Redesigning a minibinder for a YbaB/EbfC family protein

Our target is a YbaB/EbfC family nucleoid-associated protein from Streptomyces.

Target sequence: MESIESRVAAAMEQLRQTEEAAARAEGDLSAMSETARSRDGSVEATVSAQGRVESIRFLDNRHRAMSGERLSAATMEAVDAAQAAMAQVVMETLRPLTEMADSLSLSVGDEAREAAAADWDRMFAPLRETAARGRDQQAGRGSRLRDELHEGE

Starting binder, 80 residues: RRRRALERELEEVEEAAEDGEGLSRYERIKNAFEAQTLRFALRFYEMADEYGDDEVEELAEAMKERLDASFLRLLRVLPP

Here is the predicted structure of the unmutated complex.
């Protein structure tokens, strides 16, 4: 039979672990940037975890041979690609917290824990689905244009 | 009394999360963190009621504050 002191101590340890994971994720996200290039390799964009475009670089002077319309399109390609890559990295950085959030949901029984886990999965399912469409969780290919980042502009 | 206020707040957060249409990624993450913090705090209130222990009830508020602070700090580095 488990005492109240033991139950409280276990919950406080779970809290401590969650605080540590959150602090680690915060530090990782704060320092993060993602860089991607347009398909033709002419433009490179770098974005922060907050989605802010931090830099645009024109590579190998290729822009000098491009119309304004082509250069604008290449720039948007690079930004979109960097933002899509960043969204995937953010999801992976938050994944330990989603797993710990399930542990924090242990309250009175399996039903409460199962309900909390289902809520967590439902909230992140679109992000996980989009991240997985390129490869592992689906046999067919999907479009990254339908991910959370595309909707969250 | 405090327990009931938190239970009502959790219901509101869960309802907002279930109606996820139109919510940004930031808002979904925020709702998930809020729900988990409330569930964690309610776990302490349940223990307090079970054992008749006011000290555990006070601990619930302290633990909720700590978890809220951790998640709020994390939310600040996410795109809104």
């Amino acid at each position: 039979m488990e005492s109240i002191e033991s139950r409280v101590a276990a919950a406080m340890e779970q809290l401590r672990q969650t605080e540590e994971a959150a602090a680690r994720a915060e530090g990782d996200l704060s320092a993060m940037s993602e860089t991607a290039r347009s398909r033709d390799g002419s433009v490179e964009a770098t974005v922060s975890a907050q989605g802010r475009v931090e830099s645009i670089r024109f590579l190998d002077n290729r822009h000098r041979a491009m119309s304004g319309e082509r250069l604008s399109a290449a720039t948007m390609e690079a930004v979109d690609a960097a933002q899509a890559a960043m969204a995937q990295v953010v999801m992976e950085t938050l994944r330990p917290l989603t797993e710990m959030a399930d542990s924090l949901s242990l309250s009175v029984g399996d039903e409460a824990r199962e309900a909390a886990a289902a809520d967590w999965d439902r909230m992140f399912a679109p992000l996980r689905e989009t991240a997985a469409r390129g490869r592992d969780q689906q046999a067919g290919r999907g479009s990254r244009l339908r991910d959370e980042l595309h909707e969250g502009e | 009394r405090r327990r009931r206020a938190l239970e009502r707040e959790l219901e509101e957060v869960e309802e907002a999360a279930e109606d996820g249409e139109g919510l940004s990624r930031y808002e979904r993450i925020k709702n998930a963190f809020e729900a988990q913090t409330l569930r964690f705090a309610l776990r302490f209130y349940e223990m307090a009621d079970e054992y008749g222990d006011d000290e555990v009830e006070e601990l619930a508020e302290a633990m909720k504050e700590r978890l809220d602070a951790s998640f709020l700090r994390l939310l600040r580095v996410l795109p809104p």

Every structure and every effect on binding here is computed, and none is measured.

Step 1. Substituting Glu14Asp, Glu18Arg, Phe33Lys and Leu59Lys in the binder is likely a large setback. The variant has no reliable pose, so we reason from the old contacts. Phe33, in the second helix, lies against the target's Leu97 and Trp120, and lysine would bring a charge into that greasy patch. Arg18 could also repel the target's Arg122. Either may matter, but we cannot separate them.

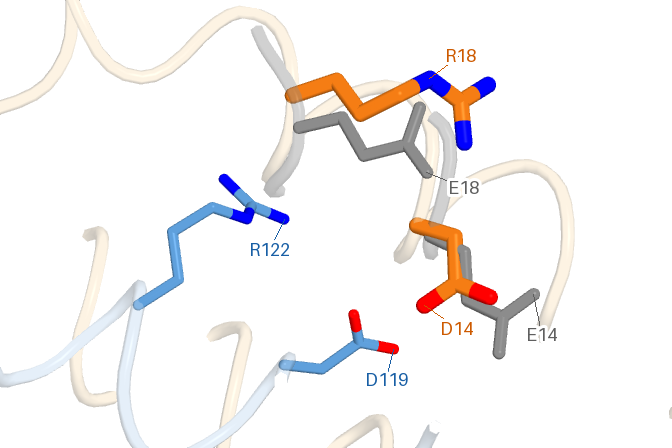
Glu18Arg and Glu14Asp, laid onto the earlier pose near the target's Asp119 and Arg122, with old side chains gray, new ones orange and target residues blue. Throughout, dashed lines are the polar contacts of just the one model drawn; the text counts only contacts that most of the models share.

Step 2. Next we evaluate Ala32Val, Arg43Gln and Met47Ile, which are predicted to hurt binding. In the second helix, Arg43 hydrogen-bonds to the backbone of the target's Leu106, while the shorter glutamine only grazes the target's Ala11 and Gln14. Position 32 leaves the target's Trp120, and position 47 trades the target's Val8 for Ile4. The binder shifts, breaking its Arg39 salt bridge to the target's Asp119.

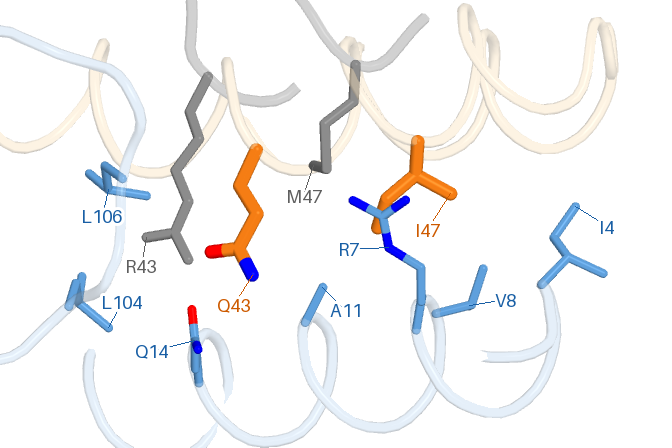
Arg43Gln and Met47Ile, with target residues including Ile4, Arg7, Ala11 and Leu106.

Step 3. When Phe40Tyr, Arg43Glu, Glu46Gly and Arg66Ile go into the best design so far, still our starting one, predicted binding is greatly weakened. No dependable pose emerges. Tyrosine adds a hydroxyl where Phe40 meets the target's nonpolar Ala11, Leu15 and Leu104, and glycine tends to loosen a helix. In the third helix, isoleucine cannot reproduce Arg66's salt bridge to the target's Glu19. Any of these could contribute.

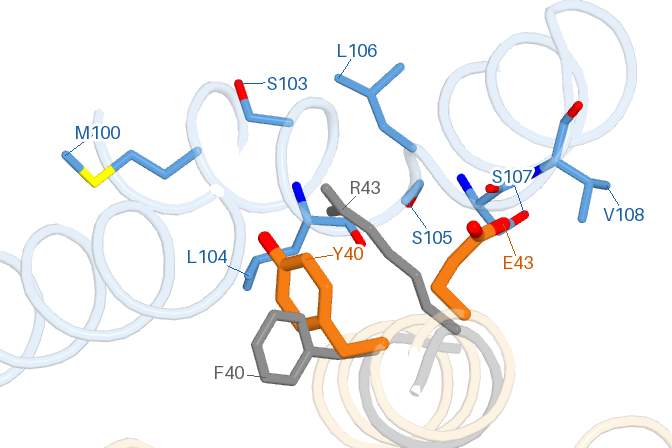
Arg43Glu and Phe40Tyr, laid onto the earlier pose beside the target's Leu104, Leu106 and Ser107.

Step 4. For the variant with Ala17Ser, Lys30Arg, Arg43Leu and Glu65Arg, computed affinity declines. Leucine at 43 cannot make arginine's hydrogen bond and just brushes the target's Ala11. In the first helix, Ser17 gives up alanine's contact with the target's Met123. Positions 30 and 65 have no lasting target contact before or after, so 17 and 43 are the likelier causes of the shifted pose.

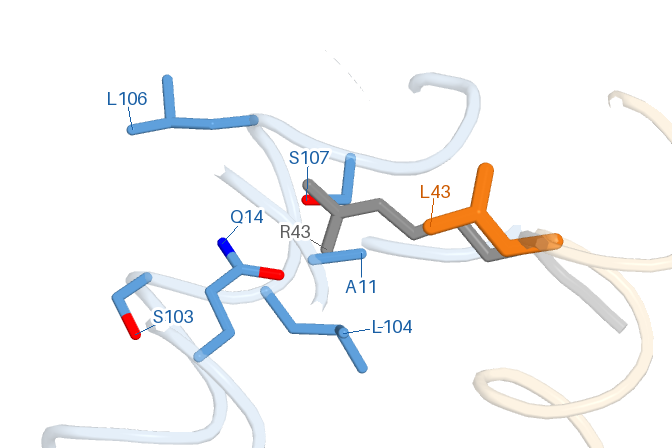
Arg43Leu near the target's Ala11, Gln14, Leu106 and Ser107.

Step 5. With Arg25Phe, Ala32Val and Gln36Glu, all in the second helix, predicted affinity roughly holds. Yet the binder moves: position 25 leaves the target's Leu127, and position 32 leaves its Trp120. Glu36 stays against the target's Ala101 but drops glutamine's hydrogen bond to Ser105. The contacts don't explain why these losses cost so little. We keep the starting design.

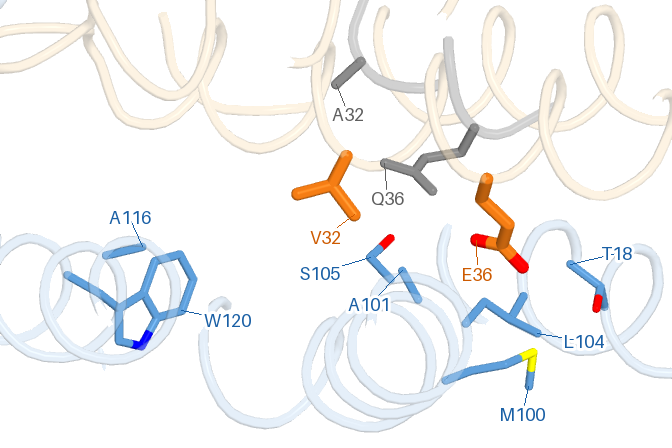
Gln36Glu and Ala32Val, with the target's Ala101, Ser105 and Trp120.

Step 6. Our next variant carries Arg25Lys, Ala32Val, Phe40His and Arg43Glu, and the prediction is strongly destabilizing for binding. In a shifted pose, Val32 finds the target's Ala101 and Leu104, but Lys25 loses its Leu127. The more polar His40 keeps the target's Leu15 and picks up Gln14, leaving Ala11 and Leu104. Glu43 cannot donate arginine's hydrogen bond. Polarity at 40 and negative charge at 43 are both suspects.

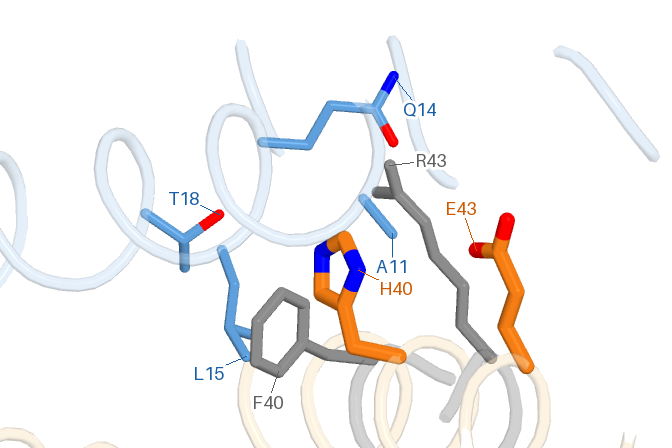
Arg43Glu and Phe40His, with the old binder laid onto the new pose by the target's Ala11, Gln14, Leu15 and Thr18.

Step 7. The pair Arg25Phe and Met63Ala is likely an improvement. Where Arg25 reaches only the target's Leu127, the ring also meets Val90 and Phe124, a nonpolar cluster that should suit it. In the third helix, Ala63 withdraws from the target's Met12, and the binder's Phe44 takes up that contact as the pose shifts. Phe25 makes no stable contact in step 5, so perhaps the smaller residue at 63 lets it settle. This becomes the best design so far.

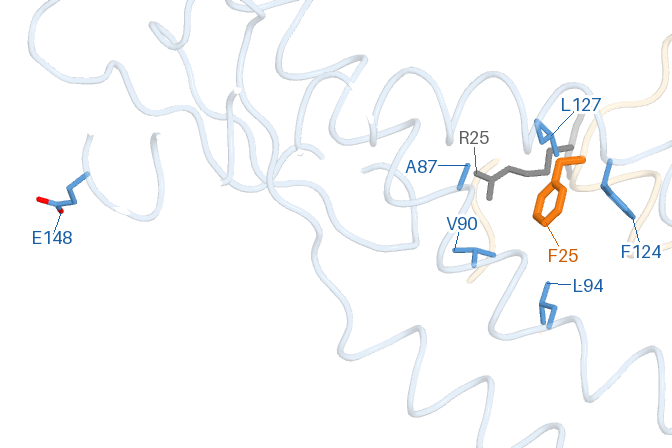
Arg25Phe among the target's Val90, Leu94, Phe124 and Leu127.

Step 8. We now evaluate Arg28Gln, Ala63Leu, Arg66Lys and Leu67Tyr, which are expected to hurt binding badly. The variant finds no convincing pose. Positions 63, 66 and 67 all face the target's Leu15, so enlarging two of them may crowd it. Lysine keeps the charge at 66 but has less reach toward the target's Glu19, and Gln28 shortens a side chain that rests on its Met123.

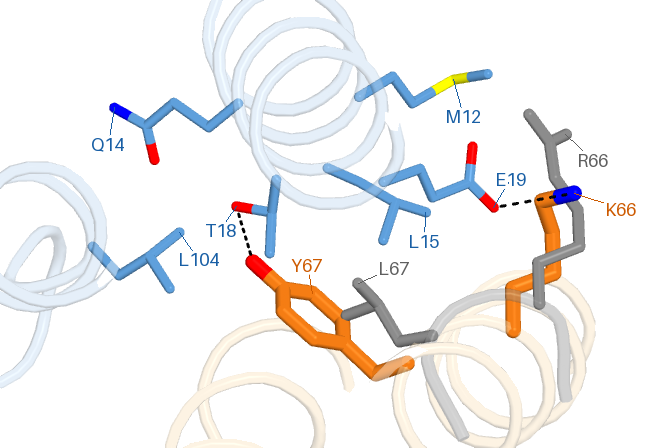
Leu67Tyr and Arg66Lys near the target's Leu15, Thr18 and Glu19.

Step 9. When Phe44Trp, Ala63Gly and Leu78Phe are introduced, modelled binding is weakened. Trp44 covers the same target residues as phenylalanine, Ala11 and Met12. Phe78, in the binder's tail, adds the target's Leu29 and Val90 to Leu94, but the binder's Phe40 and Val56 each lose a contact. Gly63 still skims the target's Leu15, though it may soften the third helix. Added bulk does not pay here.

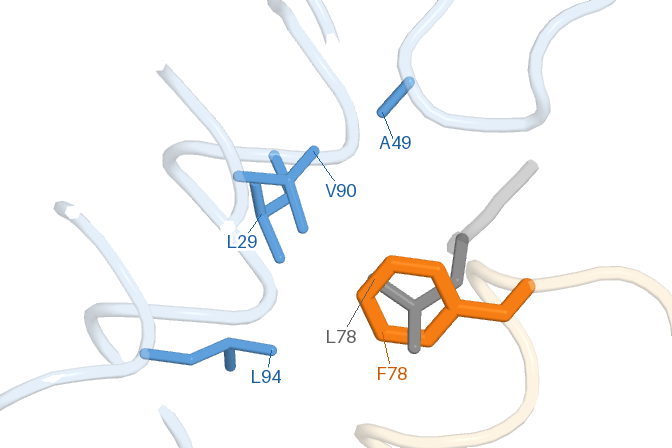
Leu78Phe beside the target's Leu29, Ala49, Val90 and Leu94.

Step 10. For the variant with Arg43Lys, Tyr51Leu, Arg73Tyr and Leu74Phe, predicted affinity falls steeply. Lys43 meets the target's Ser107, Tyr73 its Glu26, and Phe74 its Leu29 and Leu97 in place of Ala22. But Leu51 lacks the hydroxyl that bonds to the backbone of the target's Glu2, and the binder's Val56 leaves the target's Ile4 and Val8. Bulk in the third helix may be levering that end away.

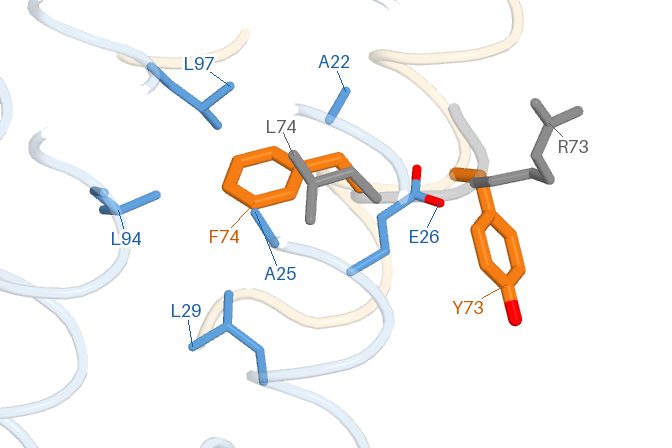
Leu74Phe and Arg73Tyr, with the target's Ala22, Glu26, Leu29, Leu94 and Leu97.

Step 11. As a result of Glu50Gln, Val56Ile and Arg66Phe, computed affinity decreases sharply. Both salt bridges at these positions disappear: Gln50 keeps only a hydrogen bond to the target's Arg7, and Phe66 lies against its Glu19 with no charge to offer. Ile56 loses the target's Val8. The pose moves and new contacts form, but they apparently cannot compensate.

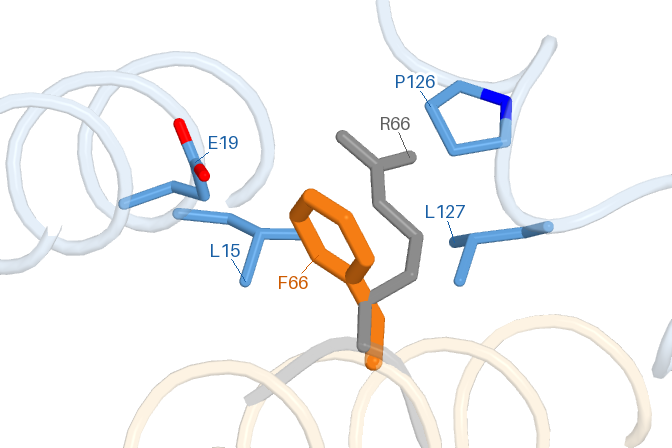
Arg66Phe, with the old binder laid onto the new pose near the target's Leu15, Glu19 and Leu127.

Step 12. Here the substitutions are Gln36Asn, Arg66Gln, Leu67Phe and Leu78Phe, and the computed verdict is severely destabilizing for binding. We get no trustworthy pose. Gln66 cannot form the salt bridge to the target's Glu19, and a ring at 67 may be too large beside its Leu15 and Thr18. This echoes step 8, although both steps change 66 and 67 together.

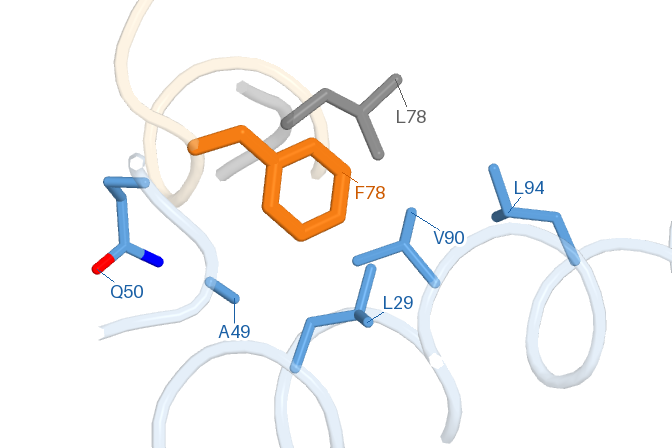
Leu78Phe, laid onto the earlier pose near the target's Leu29, Val90 and Leu94.

Step 13. Combining Ala32Val, Phe40Ile and Met47Ile is likely an improvement. Ile40 leaves the target's Ala11, Leu15 and Leu104 for Gln14 and Thr18, while the binder's Arg43 and Ala63 close in on Ala11 and Leu15. Ile47 adds the target's Ile4 to Arg7 and Val8, and Val32 lightly touches its Ala101. Compact nonpolar side chains may let the helices sit closer. All three carry forward.

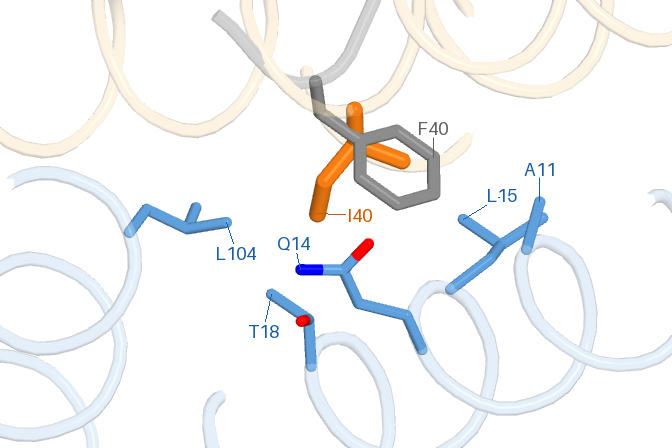
Phe40Ile with the target's Ala11, Gln14, Leu15, Thr18 and Leu104.

Step 14. We evaluate Glu18Asn, Glu50Gln, Val56Ala and Pro79Asn, which are predicted neither to help nor to hurt binding appreciably. Asn18 and Ala56 have no lasting contacts, and the binder's Pro80 takes over from position 79 at the target's Gln50. The binder's new Gln50 again hydrogen-bonds to the target's Arg7, suggesting that this salt bridge is dispensable and pointing toward Arg66Phe or Val56Ile in step 11. We retain none of these.

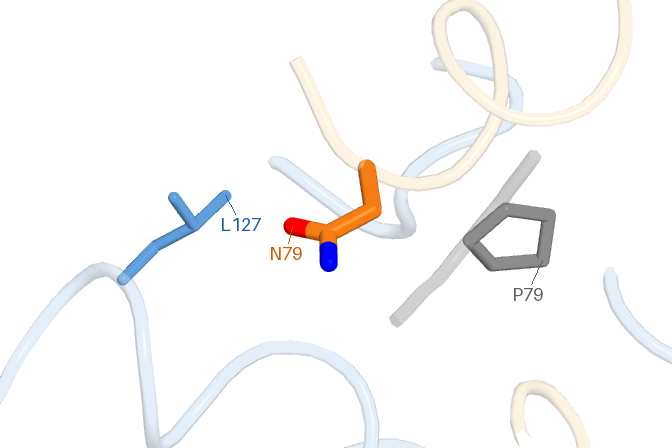
Pro79Asn, with the old binder laid onto the new pose and the target's Leu127 drawn.

Step 15. When Arg2Pro, Ile29Ala, Gln36Glu and Arg43Gln enter the best design so far, predicted binding is improved. Pro2 makes no stable target contact. Ala29 releases the target's Leu94 but keeps Met123, and Glu36 moves from its Ala101 to Trp120. The binder's Phe25 and Arg28 now reach the target's Pro126, perhaps because alanine makes room. Arg43 by now bonds to the target's Gln14, a job glutamine can also do, which may explain the contrast with step 2. We keep all four.

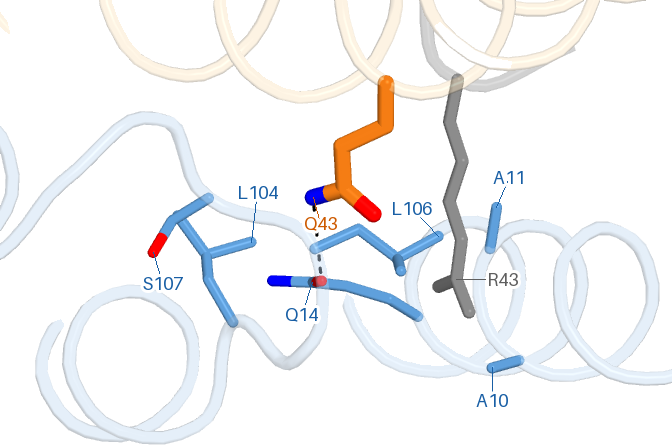
Arg43Gln near the target's Ala10, Ala11 and Gln14.

Step 16. For the variant with Ala17Gly, Glu36Asn and Glu50Asp, modelled affinity holds about steady. Gly17 loses the target's Asp119, and the shorter Asn36 leaves its Trp120. Asp50 preserves the salt bridge to the target's Arg7, while the binder's Tyr51 gains contacts nearby, possibly offsetting the losses. The best design so far is unchanged.

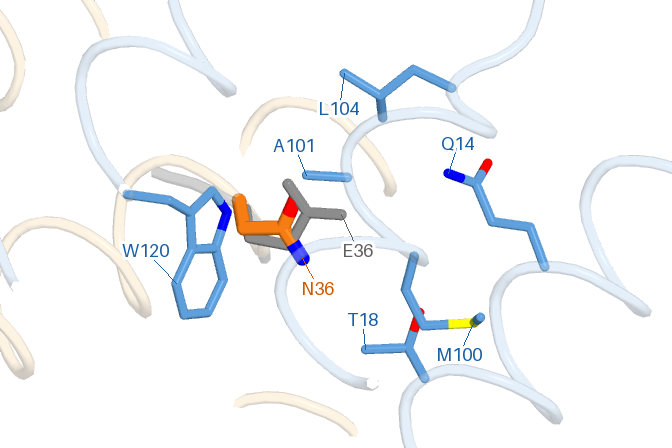
Glu36Asn with the target's Thr18, Leu104 and Trp120.

Step 17. After Leu23Met, Tyr26Arg, Glu36Gln and Ile47Met, predicted affinity is about the same. The loop residue 23 still just brushes the target's Pro126, and 26 stays out of contact. Gln36 keeps the target's Trp120 and adds Ala101, while Met47 keeps its Arg7 and Val8 but loses Ile4. Both positions appear to accept either side chain, and we leave this variant aside.

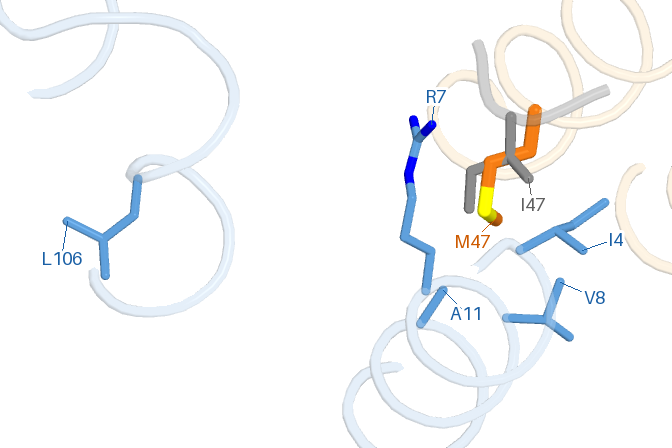
Ile47Met beside the target's Ile4, Arg7 and Val8.

The best design overall comes from step 15. It carries Arg2Pro, Arg25Phe, Ile29Ala, Ala32Val, Gln36Glu, Phe40Ile, Arg43Gln, Met47Ile and Met63Ala, and is predicted to bind far better than the start, with a confidently modelled interface.

Final binder: RPRRALERELEEVEEAAEDGEGLSFYERAKNVFEAETLRIALQFYEIADEYGDDEVEELAEAAKERLDASFLRLLRVLPP

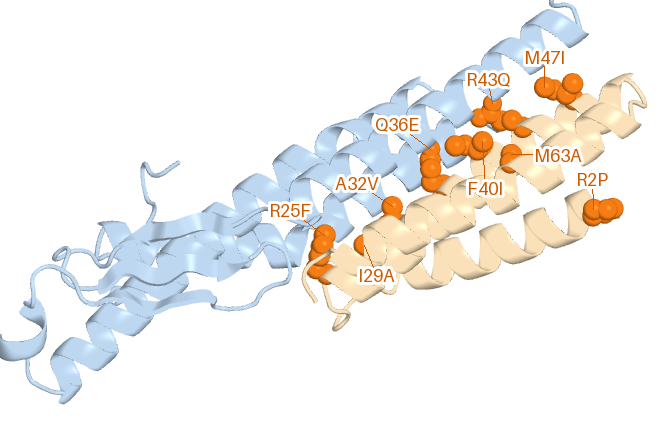
The final complex, with the target pale blue, the binder pale orange and side chains that differ from the start as orange spheres.

So what does this target want? Our substitutions come in groups, so these preferences are inferences. The predictions favor a largely nonpolar face on the binder's second and third helices. Phe25 fills the target's patch around Val90, Leu94, Phe124 and Leu127, while Val32 and Phe33 meet its Trp120. Ile40, Phe44, Ile47, Leu67, Phe71 and Leu74 follow the target's long helix from Ile4 to Glu26. Small residues at 29 and 63 seem to allow a closer fit.

Among the binder's polar residues, the predictions favor keeping Arg66 against the target's Glu19, since every variant replacing it fares far worse. Position 43 suits a hydrogen-bond donor for the target's Gln14, and position 50 an acid or amide for its Arg7. Position 36 is fairly forgiving.

The predictions argue against lysine at 33, polar rings at 40, glutamate at 43, and aromatic replacements at 67, 74 and 78, though none is tested alone. On this surface, they favor side chains that fit over side chains that simply touch more.